Minibinder design against a Synechococcales N-acetyltransferase

Target sequence: MSAELRSYYHGRWLFWLPAWPRLTLQRWLEGHGLPVGQLQQLLDENCFWARGRCAADLLRCLCGSDVVVSIWRNEQLVAIGRASSDGIYRAVLWDVVVSKDQQGKGAGRTVVERLLAAPLVHRAERIYAMTTQQQGFYERLGFRCETRQRLMLLER

Starting binder: DREYVLAFRRDFYIDPDTGTLLFEITLEFDDGNGNYVVLRQVADAEDDDAIVAALDRLYDEFKEELRR

Co-folded model of the target and the binder:
């Protein structure tokens, strides 16, 4: 963060930090051939809302996540989940996806339990997930359907 | 034939002794057979070369765990 930017936003500067280590992590992953293609395939085949996401955007998405959990079998990616968290108040689980041939075998539960156990997520006062057809799955993990707050959506 | 779970996580915090902003990278490896390993590396968050070196060390450690 440049000293000039910090000075311009006196007081507010303390609550705004650039995420420059994220960019270095992204470059490192690009150089080491992270198998983003397997992630693309997993998402394309198993969650119609996430089809067609390009490799560069997926990599940026992973680097913007505070926790990423993956399950591998015979060098194949079979399940994933990610979370964002402020480490204190709020966390959100994202993109919990299990390959069709591994569904019903506990992989989704393993992913979510490991996300919930991560320190940044565990410390959060509230942990959110959004689902279309898996409410029962999340309820068995201790989530409840929130009825006092409304989810507000802005589509671009 | 090997199944494993990876949990990759990151954090930022201030070193209380030096005031340095630190970037911490953690990789948890669990093969379900009692082999649960936590690999951790830390770097100065403002030092790109240190971050790359930390990532390289973490990756080398992970590769050794896969060979086991």
């Amino acid at each position: 963060m440049s000293a000039e930017l910090r000075s311009y936003y006196h007081g507010r500067w303390l609550f705004w930090l650039p995420a420059w280590p994220r960019l270095t992590l992204q470059r490192w992953l690009e150089g080491h051939g992270l198998p983003v293609g397997q992630l693309q395939q997993l998402l394309d085949e198993n969650c119609f809302w996430a089809r067609g996401r390009c490799a560069a955007d997926l990599l940026r998405c992973l680097c913007g996540s505070d926790v990423v959990v993956s399950i591998w079998r015979n060098e194949q990616l079979v399940a994933i989940g990610r979370a964002s968290s402020d480490g204190i108040y709020r966390a959100v689980l994202w993109d919990v996806v299990v390959s069709k041939d591994q569904q019903g075998k506990g992989a989704g539960r393993t992913v979510v339990e490991r996300l919930l156990a991560a320190p940044l997520v565990h410390r959060a006062e509230r942990i959110y997930a959004m689902t279309t057809q898996q409410q029962g799955f999340y309820e068995r993990l201790g989530f409840r359907c929130e009825t006092r707050q409304r989810l507000m959506l802005l589509e671009r | 034939d090997r199944e494993y779970v990876l949990a990759f996580r990151r954090d930022f915090y201030i070193d209380p002794d030096t005031g340095t902003l630190l970037f911490e990278i953690t990789l948890e490896f669990d093969d379900g057979n009692g082999n649960y390993v936590v690999l951790r590396q830390v770097a100065d968050a403002e030092d790109d070369d240190a971050i790359v070196a930390a990532l390289d060390r973490l990756y080398d450690e992970f590769k050794e765990e896969l060979r086991r």

Every structure and outcome here reflects a model's prediction of the interface, not a laboratory measurement.

Round 1 flags Y4L+F8Y+Y36F+Y59F as probably looser than the starting design, which remains the baseline. Binder L4 keeps its backbone hydrogen bond to target W72 but loses the side-chain packing. Y8 trades target L25 for L17 and V68, and F59 leaves target W28 and H32. The pose shifts, and the binder's D30 loses its salt bridge to target R114. The cost could lie in any of these changes.

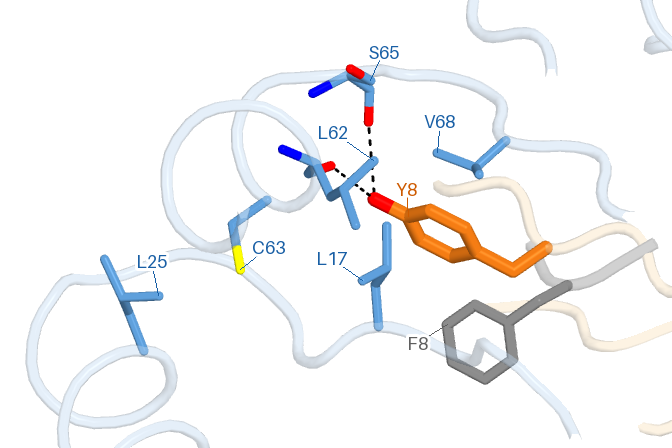
F8Y near target L17, L25 and V68, with the old side chain gray, the new one orange and target residues blue. Throughout, dashed lines are the polar contacts of just the one model drawn; the description keeps to bonds found in a majority of the models.

In round 2, D1L+D56Y behaves as a compromised binder in the prediction. Binder L1 retains the backbone hydrogen bond to target N74. On the binder's helix, Y56 rests against target R27, giving up the aspartate's hydrogen bond to W28. The binder also moves, taking F12 and F23 off target P21, and the new contacts apparently do not compensate.

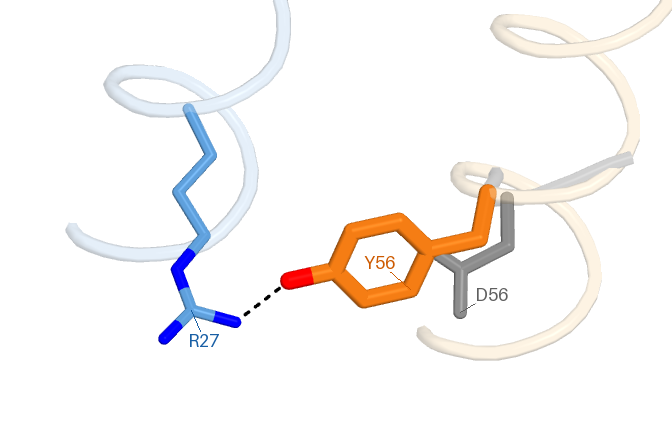
D56Y beside target R27, with the old binder laid onto the new pose.

When round 3 introduces D1N+F8Y+R10K+A45H, predicted binding declines. Binder K10 keeps the backbone hydrogen bonds to target C63 and D66 but not the salt bridge to D66. Y8 again lets go of target L25, and N1 loses the bond to target N74. H45 finds target L5 in a shifted pose, which may not offset those losses.

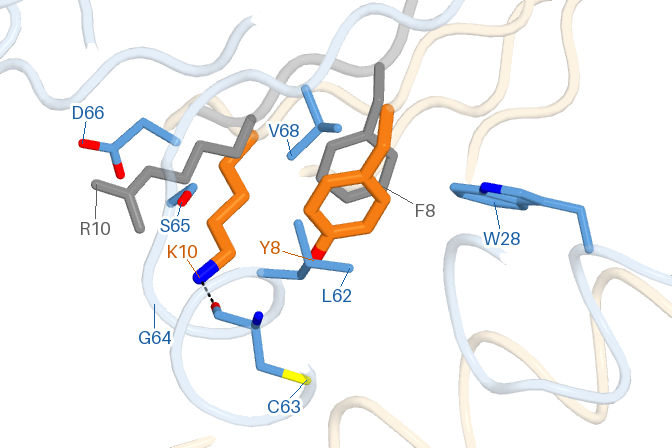
R10K and F8Y near target C63, D66 and V68, with the old binder laid onto the new pose.

In round 4, modelled binding by R2Q+Y36H+D48L+Y59L resembles that of the baseline, which stays. Binder Q2 preserves both hydrogen bonds to target N74, as expected of bonds made through the backbone. L48 cannot hydrogen-bond to target T24, while L59 lies against target R27 and W28. As the pose shifts, packing on target P21 disappears, but binder L27 and L66 reach target W28 and H32. Gains and losses seem to cancel.

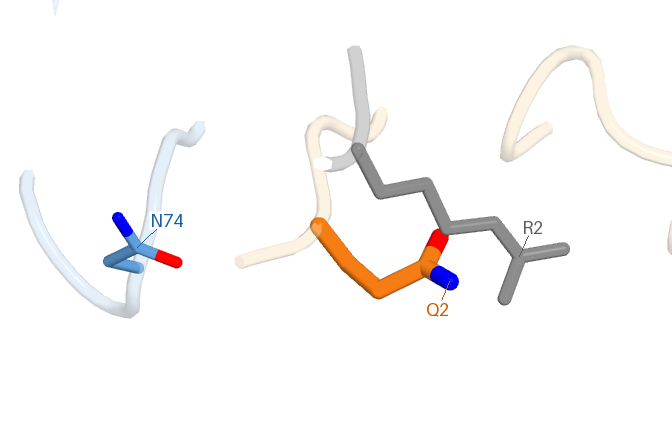
R2Q beside target N74.

Carrying L6N+L55I in round 5, the binder is predicted to bind worse than the baseline. Polar N6 still pairs with the backbone of target S70 but no longer covers W72. I55, branched closer to the backbone, only grazes target W28, whereas leucine packed against both L25 and W28. The pose moves, and lost hydrophobic contact is a plausible cause of the decline.

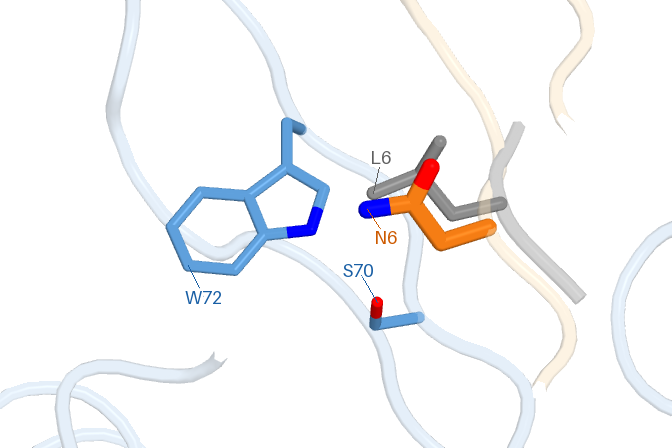
L6N near target S70 and W72.

Round 6 flags E3D+R10Q as probably far tighter, and it becomes the baseline. Both positions lie on the binder's first strand. The shorter D3 gives up target I71 but forms a salt bridge with R73 and a hydrogen bond to the N74 backbone. Q10 surrenders the salt bridge to target D66, keeps the backbone bonds to C63 and D66, and adds hydrogen bonds to R22 and the S65 backbone. A neutral amide can both donate and accept hydrogen bonds, and may suit a spot beside a target arginine better than another positive charge. Neither mutation is tested alone, so they share the credit.

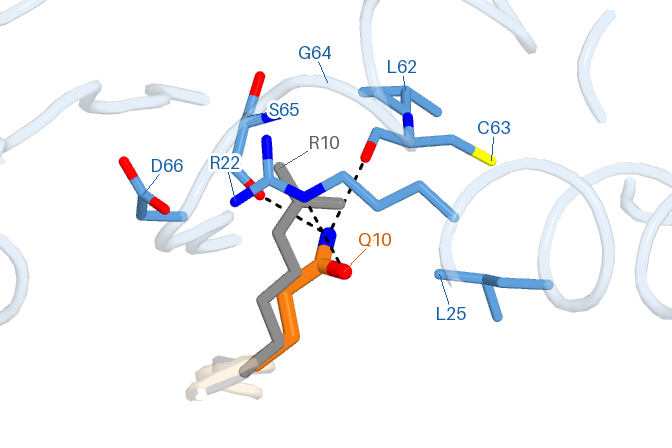
R10Q among target R22, C63, S65 and D66.

In round 7, F8L+I51K is modelled as a severely compromised binder. Binder L8 keeps its backbone pairing with target V68 but falls short of L25. I51 packed against target P21 and T24, whereas the charged K51 finds no lasting partner. Removing two neighboring hydrophobic supports may explain the shifted pose, in which binder L6 also leaves target W72.

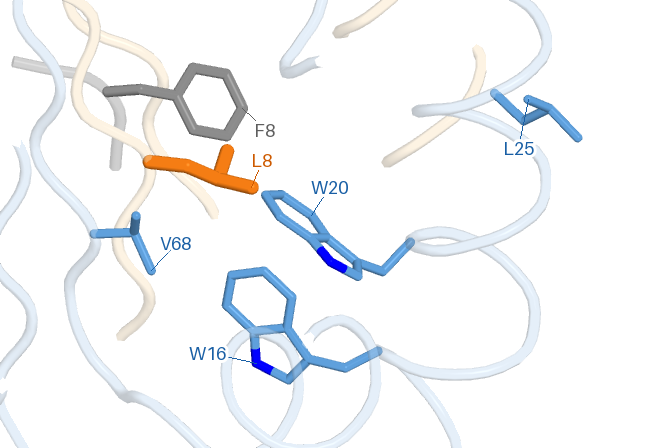
F8L near target L25 and V68.

When round 8 introduces Y4Q+Y59R, predicted binding falls sharply. The model cannot place the binder reliably, so the new contacts are unknown. In the baseline, binder Y4 lies against target W72, and Y59 against W28 and H32. Replacing both rings with flexible polar side chains probably removes too much packing at once.

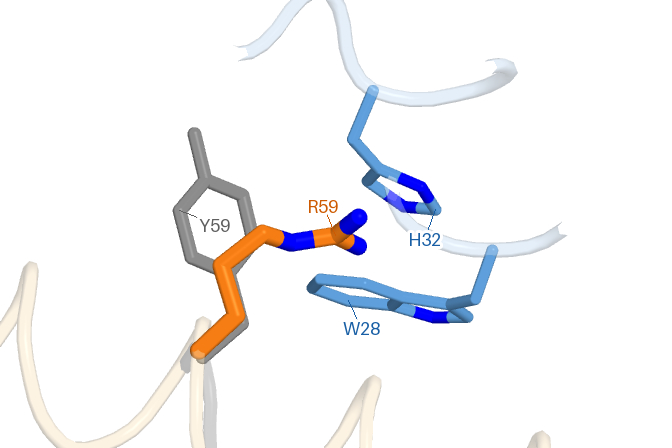
Y59R near target W28 and H32, with the variant laid onto the earlier design's pose.

In round 9, computed binding by Y4F+L6I+R9E+D30E trails the baseline. Binder F4 keeps the tyrosine's contacts with target W72, but I6 packs on S70 instead of W72, and E9 loses target P119. E30 retains the negative charge yet drops the salt bridge to target R114, suggesting that reach matters too. Binder D3 also loses its hydrogen bond to target N74.

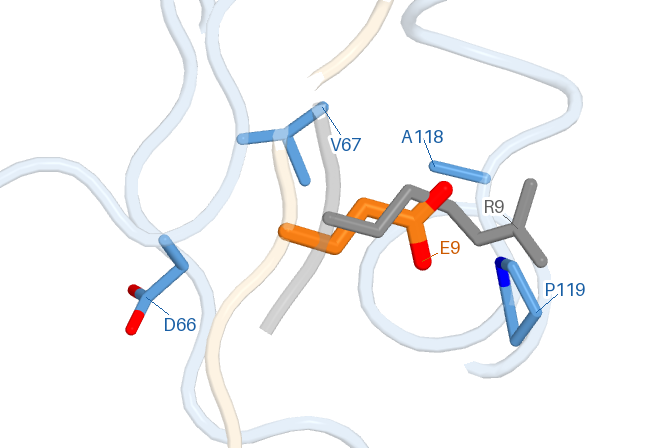
R9E near target V67, A118 and P119.

Carrying R2Y+A7F+F8L+F23M in round 10, the binder is expected to bind far worse, and no dependable pose emerges. The mutations remove the binder rings that met target L25 and P21 and add a bulky one at position 7, beside target V69 and R114. Lost packing or crowding could be responsible, but there are no contacts to distinguish them.

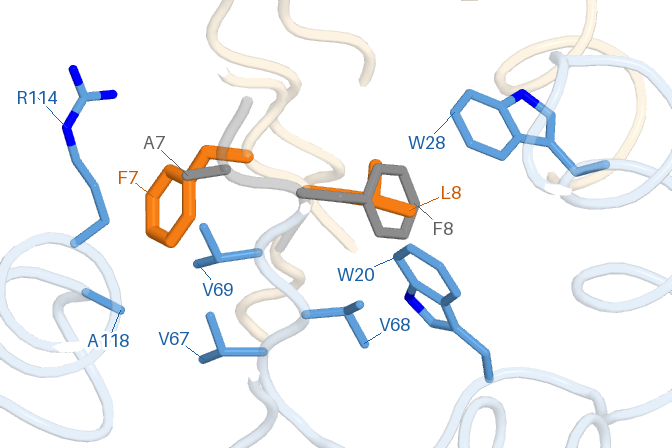
F8L and A7F near target V68, V69 and R114.

Round 11 flags L6M+F23H+E28Q+L55R as probably much looser, again without a trustworthy pose. Binder Q28 lacks the charge that paired with target R114, and R55 puts a charge where leucine met target L25 and W28. Both are chemically plausible liabilities, though the packing residues at binder positions 6 and 23 change too.

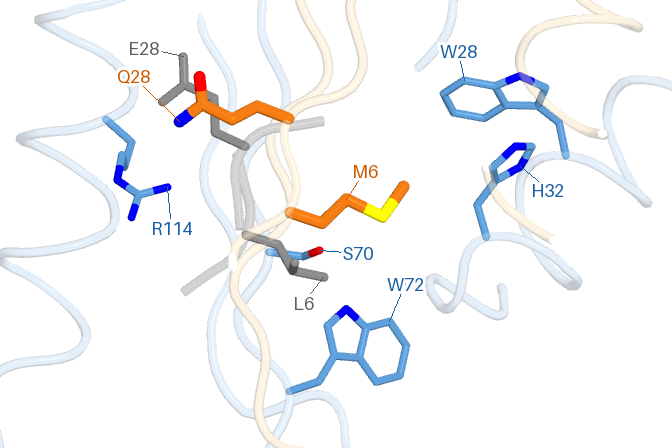
L6M and E28Q near target S70, W72 and R114.

In round 12, F23Y+D48E behaves as an improved binder in the model and becomes the baseline. Y23, on the binder's second strand, preserves ring packing against target P21. On the helix, D48 had a hydrogen bond to target T24 and a salt bridge to R27, while the longer E48 packs against W20 and T24. Binder Q10 loses its hydrogen bond to target R22. The added packing may help, but the contacts do not clearly explain the gain.

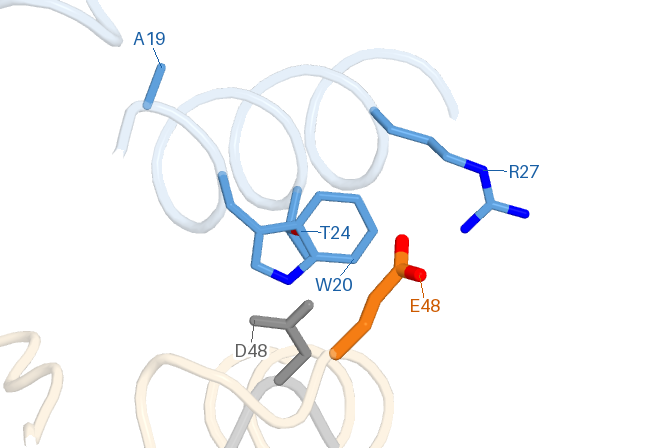
D48E near target W20, T24 and R27.

When round 13 introduces V5I+A7V+R9T+E46N, predicted binding improves, and this becomes the baseline. Binder V7 packs against target V69 and R114, which alanine hardly reached. T9 moves from target V67 and P119 to L120, and the loop residue N46 meets target W20, where glutamate had no steady contact. I5 actually makes less contact than valine did. Valine and threonine both favor strands, which may help alongside the new packing, but no single mutation can be credited.

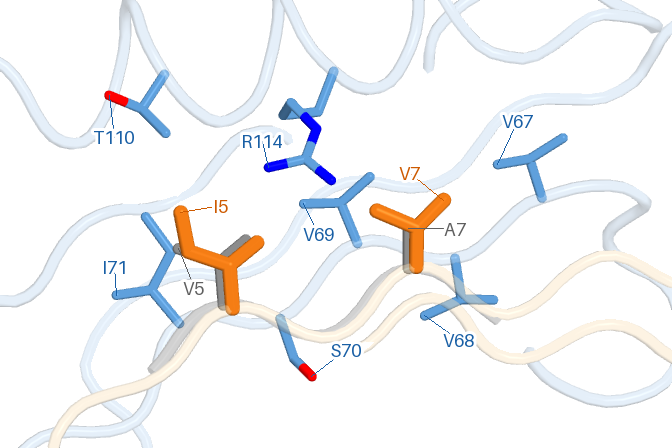
V5I and A7V near target V69, I71, T110 and R114.

In round 14, modelled binding by F8L+L21R trails the baseline. Binder L8 again keeps the backbone bond to target V68 while losing L25. Position 21 only brushed target P18, and as arginine it has no steady contact. The missing phenyl ring is the likelier cause, although an effect of R21 cannot be excluded.

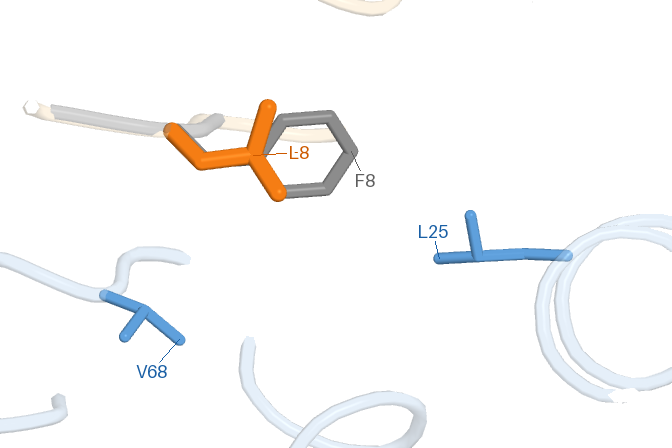
F8L beside target L25 and V68.

Carrying R2F+F8R+I14L+E48L in round 15, the binder is predicted to bind far worse. Binder R8 hydrogen-bonds to the backbone of target L62 and S65 but abandons L25. F2 trades backbone pairing with target N74 for packing on I71. L48 touches target W20 but lacks the salt bridge to R27 that E48 makes in the current baseline. Position 14 stays out of contact. The new hydrogen bonds seem a poor exchange for what is lost.

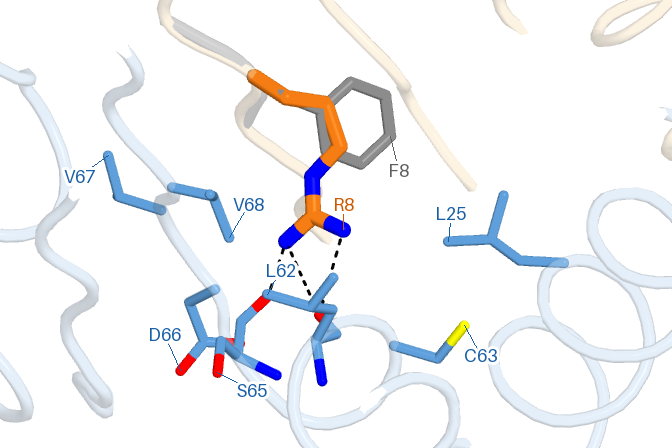
R8, introduced by F8R, among target L25, L62, S65 and V68.

Round 16 flags Q10V+L21M as probably far looser. Binder V10 keeps only the backbone pairing with target D66, losing the packing on R22 and the hydrogen bonds to C63 and S65. M21 gains contact with target L17, so the lost glutamine interactions are the more likely explanation.

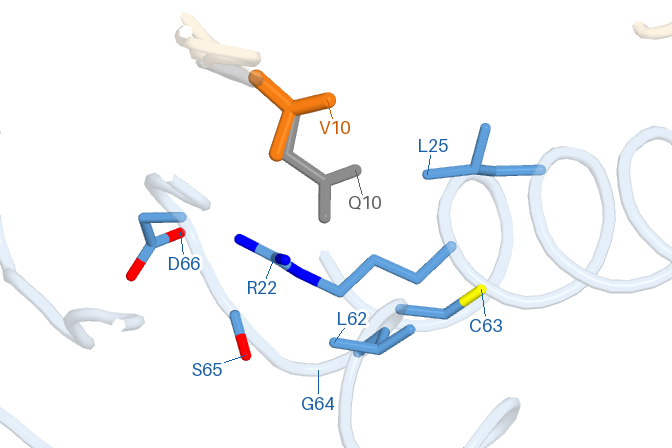
Q10V near target R22, C63, S65 and D66.

In round 17, D3E+F8L behaves as a compromised binder in the prediction, and the baseline stands. Binder E3 forms a salt bridge with target R73 but loses the aspartate's hydrogen bond to the N74 backbone. L8 once more misses target L25. Since F8L also accompanies other declines, the cost of D3E itself is uncertain.

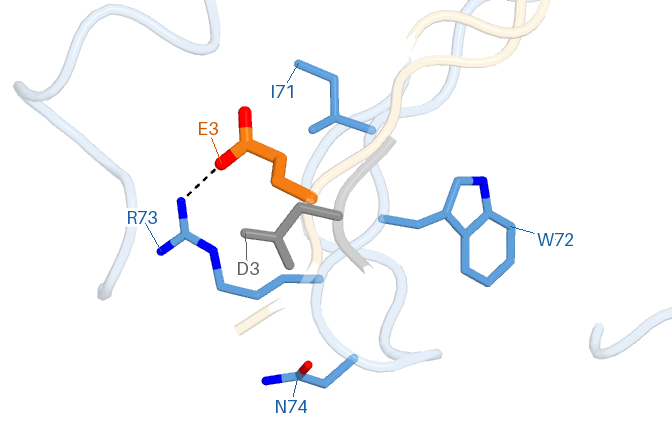
D3E near target R73 and N74.

The best design is the round 13 baseline, carrying E3D+V5I+A7V+R9T+R10Q+F23Y+E46N+D48E. It is predicted to bind far better than the start, with a confidently modelled interface.

Final binder: DRDYILVFTQDFYIDPDTGTLLYEITLEFDDGNGNYVVLRQVADANDEDAIVAALDRLYDEFKEELRR

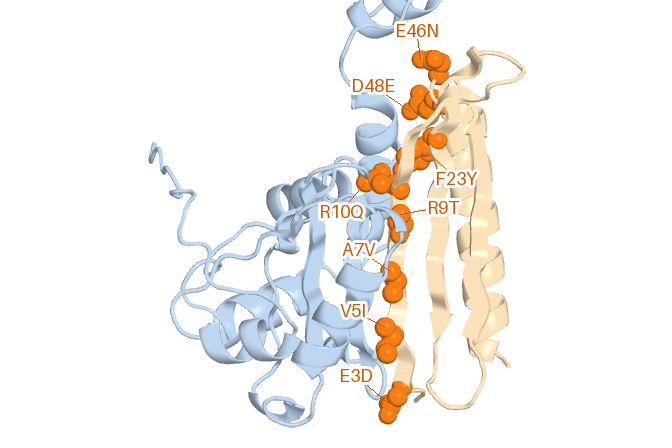
The final complex, with the target pale blue, the binder pale orange and side chains that differ from the start as orange spheres.

The predictions favor a binder strand that pairs with the target's backbone, through binder positions 2, 4, 6, 8 and 10 against target N74, W72, S70, V68 and D66. Along it they favor an aromatic at 4 and leucine at 6 to cover target W72, a modest hydrophobe at 7 against V69 and R114, and phenylalanine at 8 against L25. Every variant replacing F8 fares worse, though always alongside other mutations. The favored polar residues are aspartate at 3, by target R73 and N74, and glutamine at 10, bonding to the backbone of target C63 and S65.

Beyond that strand, the models favor binder rings at 12 and 23 against target P21, and E28 and D30 against target R114. On the helix, they favor binder E48 by target T24 and R27, I51 against P21 and T24, L55 against L25 and W28, and D56 and Y59 around W28. They argue against positive charges at binder positions 8, 51, 55 and 59, against losing both tyrosines at 4 and 59, and against valine at 10. Even conservative swaps deserve care, since L6I, L55I and D30E each lose a modelled contact.